# Mutations in a nanobody designed against a DUF192 protein

The target is a DUF192 domain-containing protein from Alphaproteobacteria.

Target sequence: MILHTASGVHRIDIEVAESDQEKAYGLMFRRSLGDDQGMLFPYPTAHEITMWMRNTFIPLDMIFIRADGIVHRVETDTEPHSERIIGSQGDVTGVLEMKAGSARRLGIKPGDRVEHSHFKAAAKR

Starting nanobody, numbered sequentially along the chain: QVQLQESGGGLVQAGGSLRLSCAASGSTSSIFISGWYRQAPGKEREFVAGIFSDGSTIYADSVKGRFTISRDNDTVYLQMNSLKPEDTAVYYCAANTNKYGLAHLAFDYWGQGTQVTVSS

Co-folded model of the target and the binder:
């Protein structure tokens, strides 16, 4: 996966949660993630997506990505074990989870572009 | 709407077995995953086991090899073998009907709980 941010172009090694079982499991029980590692949650249809941190031991950054690969929203520094519902606040087709601090380190913000085969390239306007 | 009712809790000696049941009613065809959480006094609720609509299962490491989740129609079972005092908790049946809110085993429907007490 390639991220285009104000700080440059970044390569992220991702696991892909394709099945509903893989999505349900997510990053639960993980004790560590590498700096340029993450998990992509791909969805076939744009929808409001909700996440929580139950059974999740490491703090995460959650990047909500629209069907055209544009970052819609970033939730940073999620609290381990929290039952607080974290929503995409709009229709998205993907969520990228990285260890907390990754969004700040890479400069990931709403409007940034994500390259991956799951996302259709946005038409240039 | 979905309603969940647990049964089968009780007092058992360490090394013993119990079988919990969870009967689901209402819009049960929309259930995507059913499962069990437990909560000991003064602790956070923790995931125990889950079963998806396709029959695949997931277990917490603390119960793997001792507990078995299964489903027959709208009833989910938890077979608990080799019980330990640490398994003492209120066991909650849970279900999720929203696959866009599944991540990290989120559940939108909960039962009232059944007490399991394992004496040493």
């Amino acid at each position: 996966m390639i991220l285009h941010t104000a700080s440059g172009v970044h390569r992220i090694d991702i696991e892909v949660a394709e099945s509903d079982q893989e999505k349900a499991y997510g990053l639960m029980f993980r004790r560590s993630l590498g700096d340029d590692q993450g998990m992509l949650f791909p969805y076939p249809t744009a929808h409001e997506i909700t996440m929580w941190m139950r059974n999740t031991f490491i703090p995460l950054d959650m990047i909500f990505i629209r069907a055209d690969g544009i970052v819609h929203r970033v939730e940073t520094d999620t609290e381990p074990h929290s039952e607080r519902i974290i929503g995409s606040q709009g229709d998205v087709t993907g969520v990228l989870e990285m260890k907390a601090g990754s969004a700040r380190r890479l400069g990931i913000k709403p409007g940034d572009r994500v390259e991956h085969s799951h996302f259709k390239a946005a038409a240039k306007r | 709407q979905v309603q969940l009712q647990e049964s089968g809790g009780g007092l058992v000696q360490a090394g013993g077995s119990l079988r919990l049941s969870c009967a689901a009613s209402g819009s049960t065809s929309s259930i995507f995953i059913s499962g069990w959480y437990r909560q000991a006094p003064g602790k956070e609720r923790e995931f125990v086991a889950g079963i998806f609509s396709d029959g695949s299962t997931i277990y917490a490491d603390s119960v793997k090899g001792r507990f078995t989740i299964s489903r027959d129609n709208d009833t989910v079972y938890l077979q608990m073998n080799s019980l330990k005092p640490e398994d003492t908790a209120v066991y909650y049946c849970a279900a999720n009907t929203n696959k866009y809110g599944l991540a990290h085993l989120a559940f939108d429907y909960w039962g009232q709980g059944t007490q399991v007490t394992v004496s040493s």

All structures and outcomes here are computed predictions, and none is a laboratory measurement.

1. Mutating isoleucine 58 to tyrosine in CDR2 is predicted to make the binder bind the target worse. Ile58 rests against the target's Tyr25, whereas the variant cannot be placed reliably on the target. A larger, polar-tipped ring may fit poorly here. The starting design remains the running best.

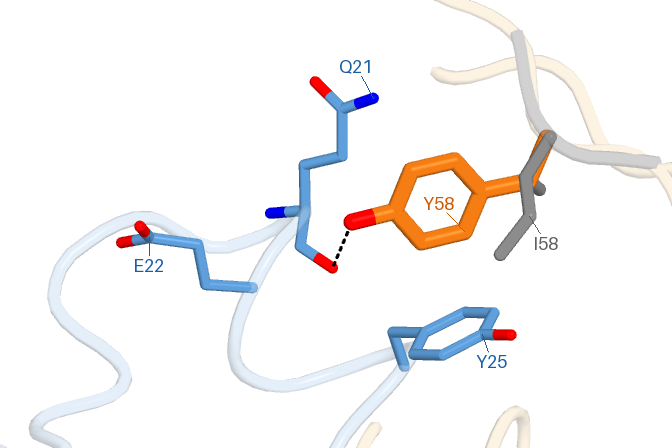
Isoleucine 58 to tyrosine near the target's Gln21, Glu22 and Tyr25, with the old side chain gray, the new one orange and target residues blue. These views use one predicted model apiece and draw its polar contacts as dashes; some don't hold up in repeat predictions, and the text doesn't count them.

2. For predicted binding, leucine 105 to isoleucine in CDR3 is detrimental. Leu105 lies against the target's Ala24 and Met28 and shares a backbone hydrogen bond with Ala24. Isoleucine yields no dependable model of the complex, perhaps because it branches closer to the backbone. Leucine stays.

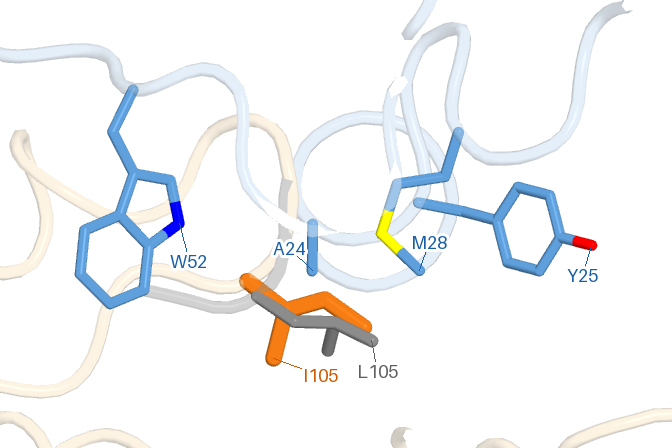
Leucine 105 to isoleucine beside the target's Ala24, Tyr25, Met28 and Trp52.

3. Alanine 106 to leucine in CDR3 is a predicted improvement on the running best. Alanine touches only the target's Trp52, while leucine also reaches Thr50, Met51 and Ile85, plausibly filling a largely hydrophobic hollow. The binder's framework residues Tyr37 and Trp110 now meet Trp52 as well. Leu106 is carried forward.

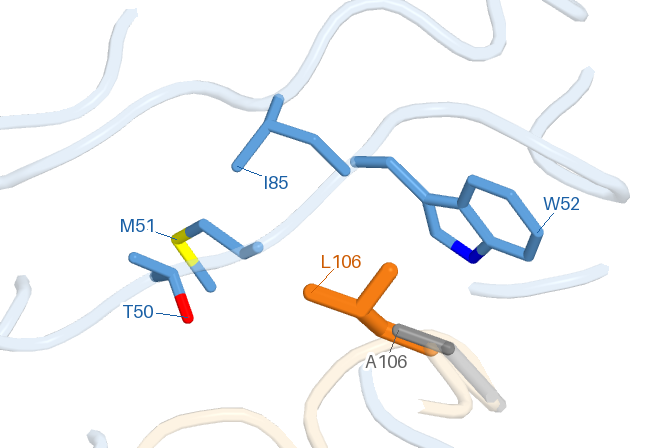
Alanine 106 to leucine among the target's Thr50, Met51, Trp52 and Ile85.

4. The model expects leucine 106 to isoleucine to make the binder bind worse. Isoleucine touches the same target residues, but the binder's Tyr37 and Trp110 lose contact with Trp52. Side-chain shape therefore seems to influence how the framework settles on the target. Leu106 is retained.

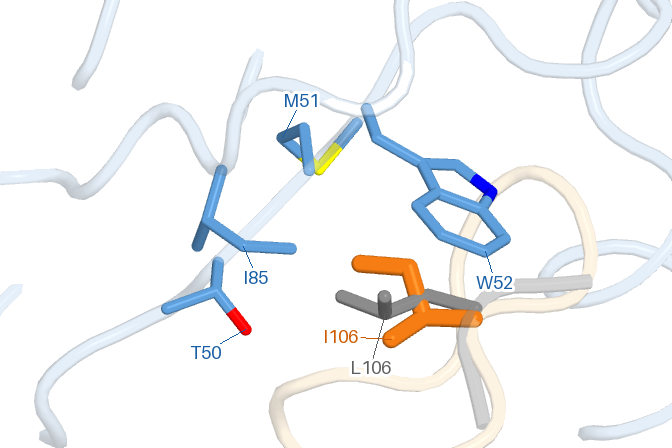
Leucine 106 to isoleucine among the target's Thr50, Met51, Trp52 and Ile85.

5. For binding to the target, alanine 103 to glutamate in CDR3 is predicted to be beneficial. Glutamate keeps alanine's contacts with the target's Phe41 and Met51 and adds a hydrogen bond to Tyr43, while the binder's Leu102 gains contact with Lys23. These gains may outweigh the repulsion expected from the target's nearby Glu97. Glu103 joins the running best.

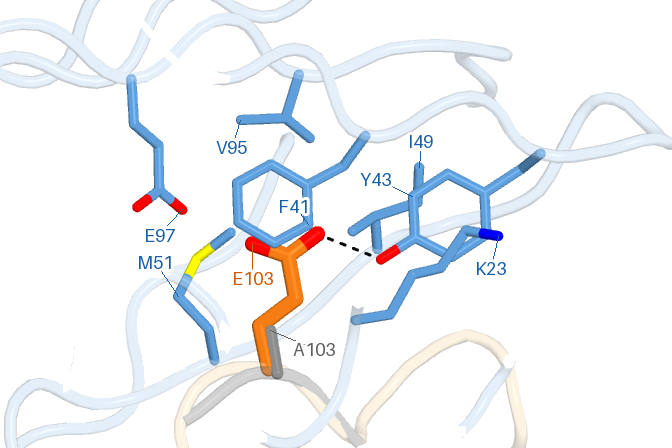
Alanine 103 to glutamate near the target's Lys23, Phe41, Tyr43, Met51 and Glu97.

6. Leucine 102 to tryptophan in CDR3 is a large predicted regression from the running best. Both side chains touch the target's Asp20, Lys23 and Ala24, but tryptophan misses Tyr43. The binder's Lys99 loses its salt bridge to Asp20, and a hydrogen bond to the target's Gln21 passes from Ser56 to the backbone of Thr57. The bulky ring probably displaces its surroundings, and leucine is kept.

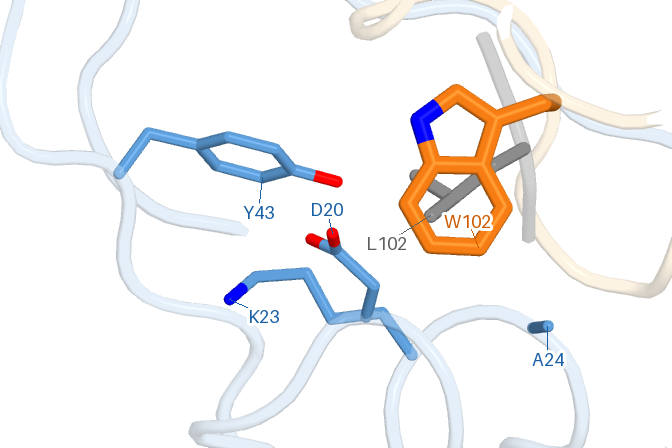
Leucine 102 to tryptophan beside the target's Asp20, Lys23, Ala24 and Tyr43.

7. Glutamate 103 to serine makes the binder bind far worse in the prediction. Serine still touches the target's Phe41 and Met51 and still hydrogen-bonds to Tyr43, so that bond alone cannot explain glutamate's advantage. Elsewhere, the binder loses hydrogen bonds from Tyr100 to Thr45 and from the Leu105 backbone to Trp52, along with Leu102's contact with Lys23. Glutamate, which may help seat the whole loop, stays.

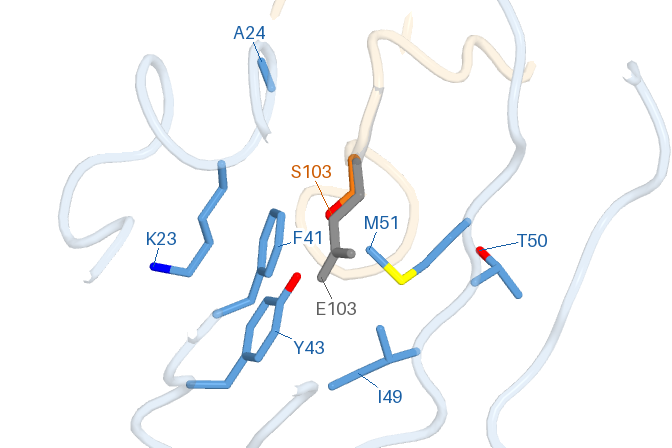
Glutamate 103 to serine near the target's Lys23, Phe41, Tyr43 and Met51.

8. For computed binding, phenylalanine 52 to arginine in CDR2 is strongly detrimental. The binder's Phe52 covers Asp20, Gln21 and Ala24 on a target helix, and with arginine no reliable arrangement emerges. Although Asp20 offers an opposite charge, this surface appears to prefer a flat, nonpolar ring. Phe52 remains.

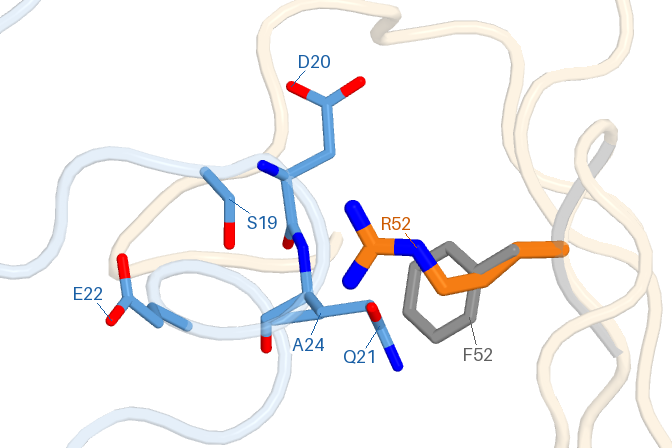
Phenylalanine 52 to arginine, laid onto the earlier design's pose, beside the target's Asp20, Gln21 and Ala24.

9. Glycine 101 to proline in CDR3 is predicted to fall far behind the running best. Glycine only grazes the target's Thr50, yet the proline variant has no trustworthy placement. Contacts do not explain this, though proline may forbid a backbone conformation that the loop needs. Glycine is retained.

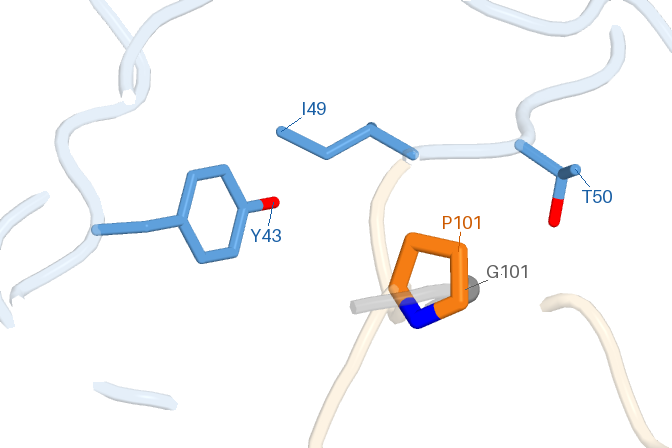
Glycine 101 to proline near the target's Tyr43, Ile49 and Thr50.

10. Glutamate 103 to aspartate is expected to make the binder bind far worse. Aspartate still touches the target's Phe41 and Met51 and stays close to the like-charged Glu97, but forms no hydrogen bond to Tyr43. The binder's Lys99 and Leu102 also lose packing against Asp20 and Lys23, respectively. Taken with serine, this suggests that glutamate's length and polar tip matter together, and it is kept.

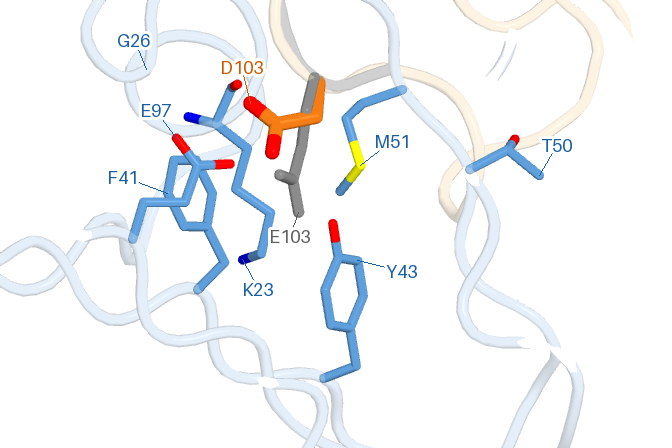
Glutamate 103 to aspartate near the target's Phe41, Tyr43, Met51 and Glu97.

11. For binding to the target, tyrosine 100 to aspartate in CDR3 is predicted to be highly detrimental. Tyr100 lies against the target's Tyr43 and His47, hydrogen-bonds to Thr45 and pairs its backbone with that of Thr50. The aspartate variant cannot be positioned with confidence, probably because a short, charged side chain cannot replace the ring's packing. Tyrosine stays.

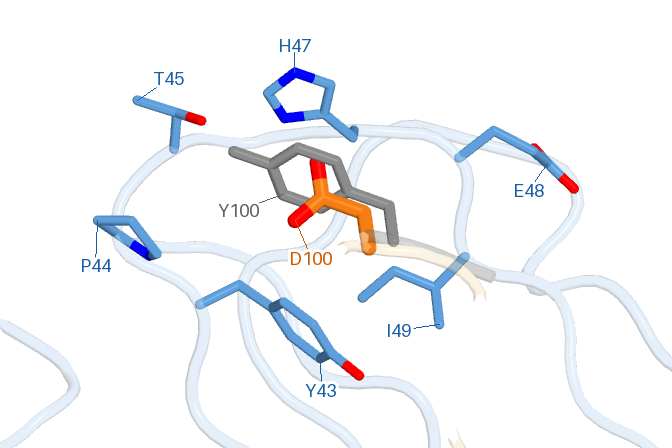
Tyrosine 100 to aspartate beside the target's Tyr43, Thr45 and His47.

12. Tyrosine 100 to glutamine is a large computed regression from the running best. Glutamine is neutral, longer than aspartate and able to form hydrogen bonds, but it also gives no dependable complex. The common cause is thus more likely the missing ring against the target's Tyr43 and His47 than charge. Tyr100 remains.

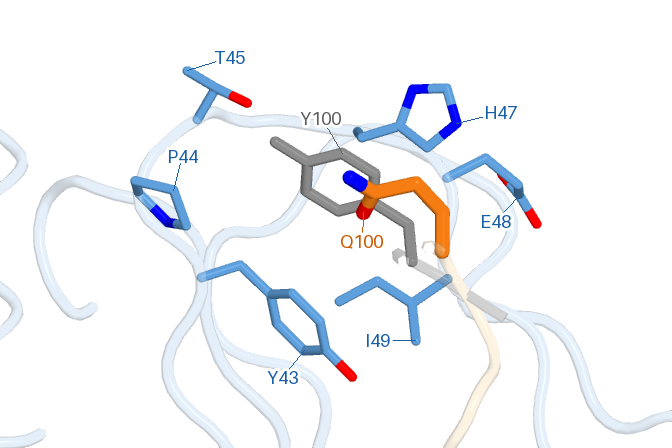
Tyrosine 100 to glutamine beside the target's Tyr43, Thr45 and His47.

13. Leucine 105 to phenylalanine is predicted to make the binder bind better. The ring preserves packing against the target's Ala24 and Met28 and backbone hydrogen bonds to Ala24 and Trp52, and it additionally reaches Tyr25. The binder's framework Phe47 also comes to rest on the target's Met28 and Phe29, suggesting a more continuous hydrophobic patch. Phe105 is carried forward.

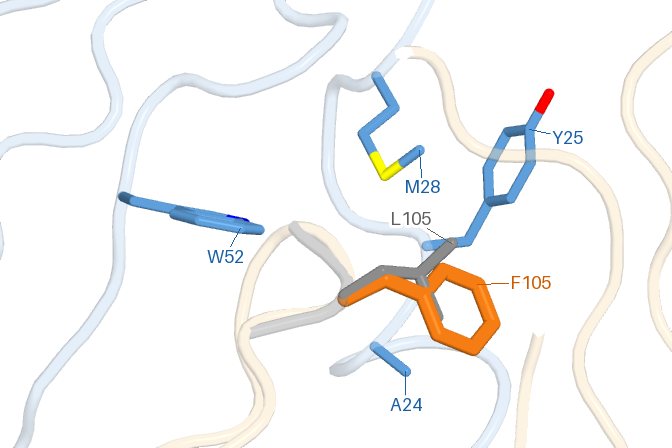
Leucine 105 to phenylalanine beside the target's Ala24, Tyr25, Met28 and Trp52.

14. For modelled binding, phenylalanine 105 to glycine is severely detrimental. Of this position's contacts, only the backbone hydrogen bond to the target's Ala24 survives. The binder's Glu44 and Leu102 also lose packing against the target's Arg54 and Tyr43, respectively. Removing the side chain presumably leaves a gap and loosens the loop, and Phe105 stays.

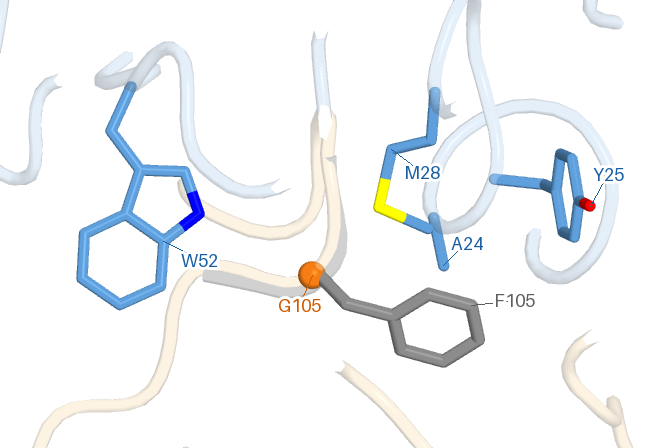
Phenylalanine 105 to glycine beside the target's Ala24, Tyr25, Met28 and Trp52.

15. Leucine 106 to proline is a major predicted step down from the running best. Where leucine meets the target's Thr50, Met51, Trp52 and Ile85, proline leaves the binder's position uncertain. Its short ring probably both underfills the hollow and constrains the backbone. Leucine is kept.

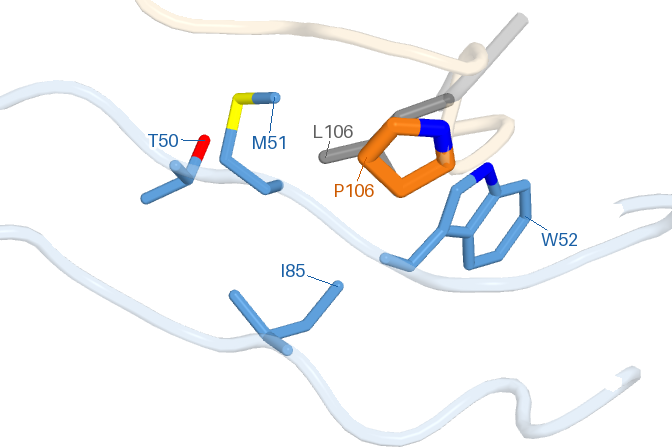
Leucine 106 to proline among the target's Thr50, Met51, Trp52 and Ile85.

16. Returning leucine 106 to alanine is expected to make the binder bind far worse. No reliable complex results, consistent with the loss of leucine's reach to the target's Thr50, Met51 and Ile85. The starting design tolerates alanine here, however, and the contacts do not show why it costs so much alongside Glu103 and Phe105. Leu106 stays.

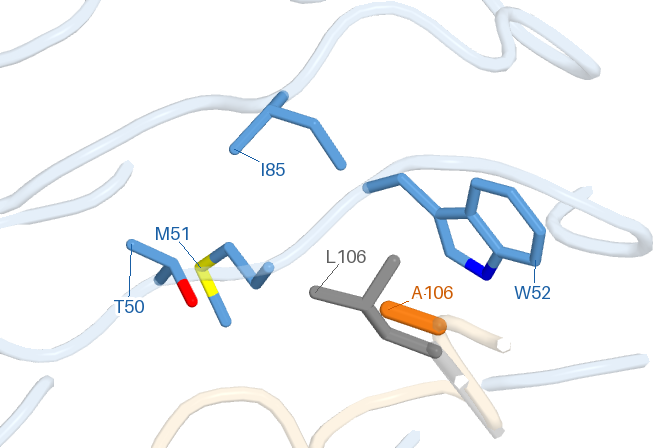
Leucine 106 to alanine among the target's Thr50, Met51, Trp52 and Ile85.

17. For binding to the target, leucine 106 to methionine is predicted to be detrimental. Methionine reaches the same target residues, but the binder's Leu102 loses contact with Tyr43 and Phe105 loses its backbone hydrogen bond to Trp52. As with isoleucine, a similar hydrophobe of different shape appears to disturb its neighbours. Leucine is retained.

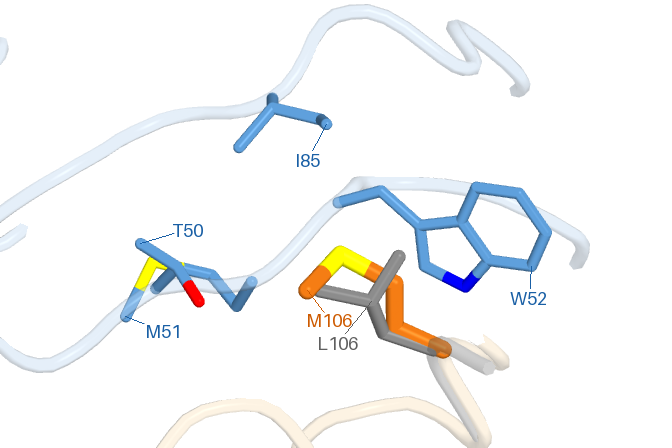
Leucine 106 to methionine among the target's Thr50, Met51, Trp52 and Ile85.

The best design overall is design 13, which combines alanine 103 to glutamate, leucine 105 to phenylalanine and alanine 106 to leucine. Its interface is modelled with confidence, and it is predicted to bind far better than the starting nanobody.

Final sequence: QVQLQESGGGLVQAGGSLRLSCAASGSTSSIFISGWYRQAPGKEREFVAGIFSDGSTIYADSVKGRFTISRDNDTVYLQMNSLKPEDTAVYYCAANTNKYGLEHFLFDYWGQGTQVTVSS

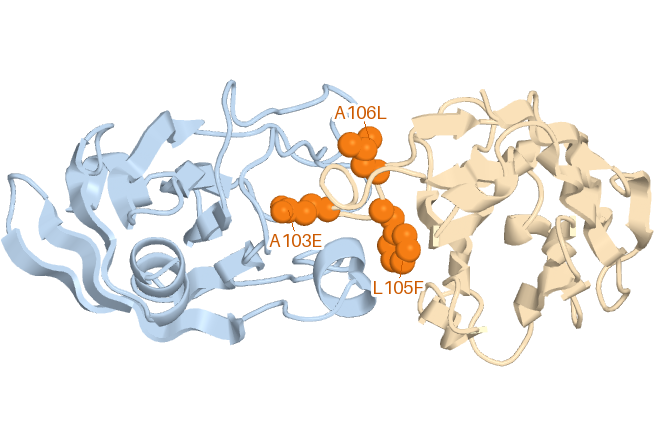
The final complex, with the target pale blue, the binder pale orange and the side chains that differ from the start shown as orange spheres.

Against this target, the predictions favor an interface carried by a closely fitted CDR3. The binder does best with an aromatic ring at 100 against the target's Tyr43 and His47, a flexible glycine at 101, a moderately sized leucine at 102 and a long, polar-tipped glutamate at 103 reaching Tyr43. Phenylalanine at 105 suits the target's Ala24, Tyr25 and Met28, and leucine at 106 suits the hollow beside Trp52. The binder's His104, though never varied, hydrogen-bonds to the target's Ala24, Leu27, Trp52 and Glu97. In CDR2, nonpolar Phe52 and Ile58 cover the target helix from Asp20 to Tyr25.

The predictions disfavor proline at 101 or 106, smaller side chains at 100, 103, 105 or 106, bulkier rings at 58 or 102, and arginine at 52. Even isoleucine at 105 or 106 and methionine at 106 fare worse than leucine, so this target appears to select for side-chain shape as well as hydrophobicity.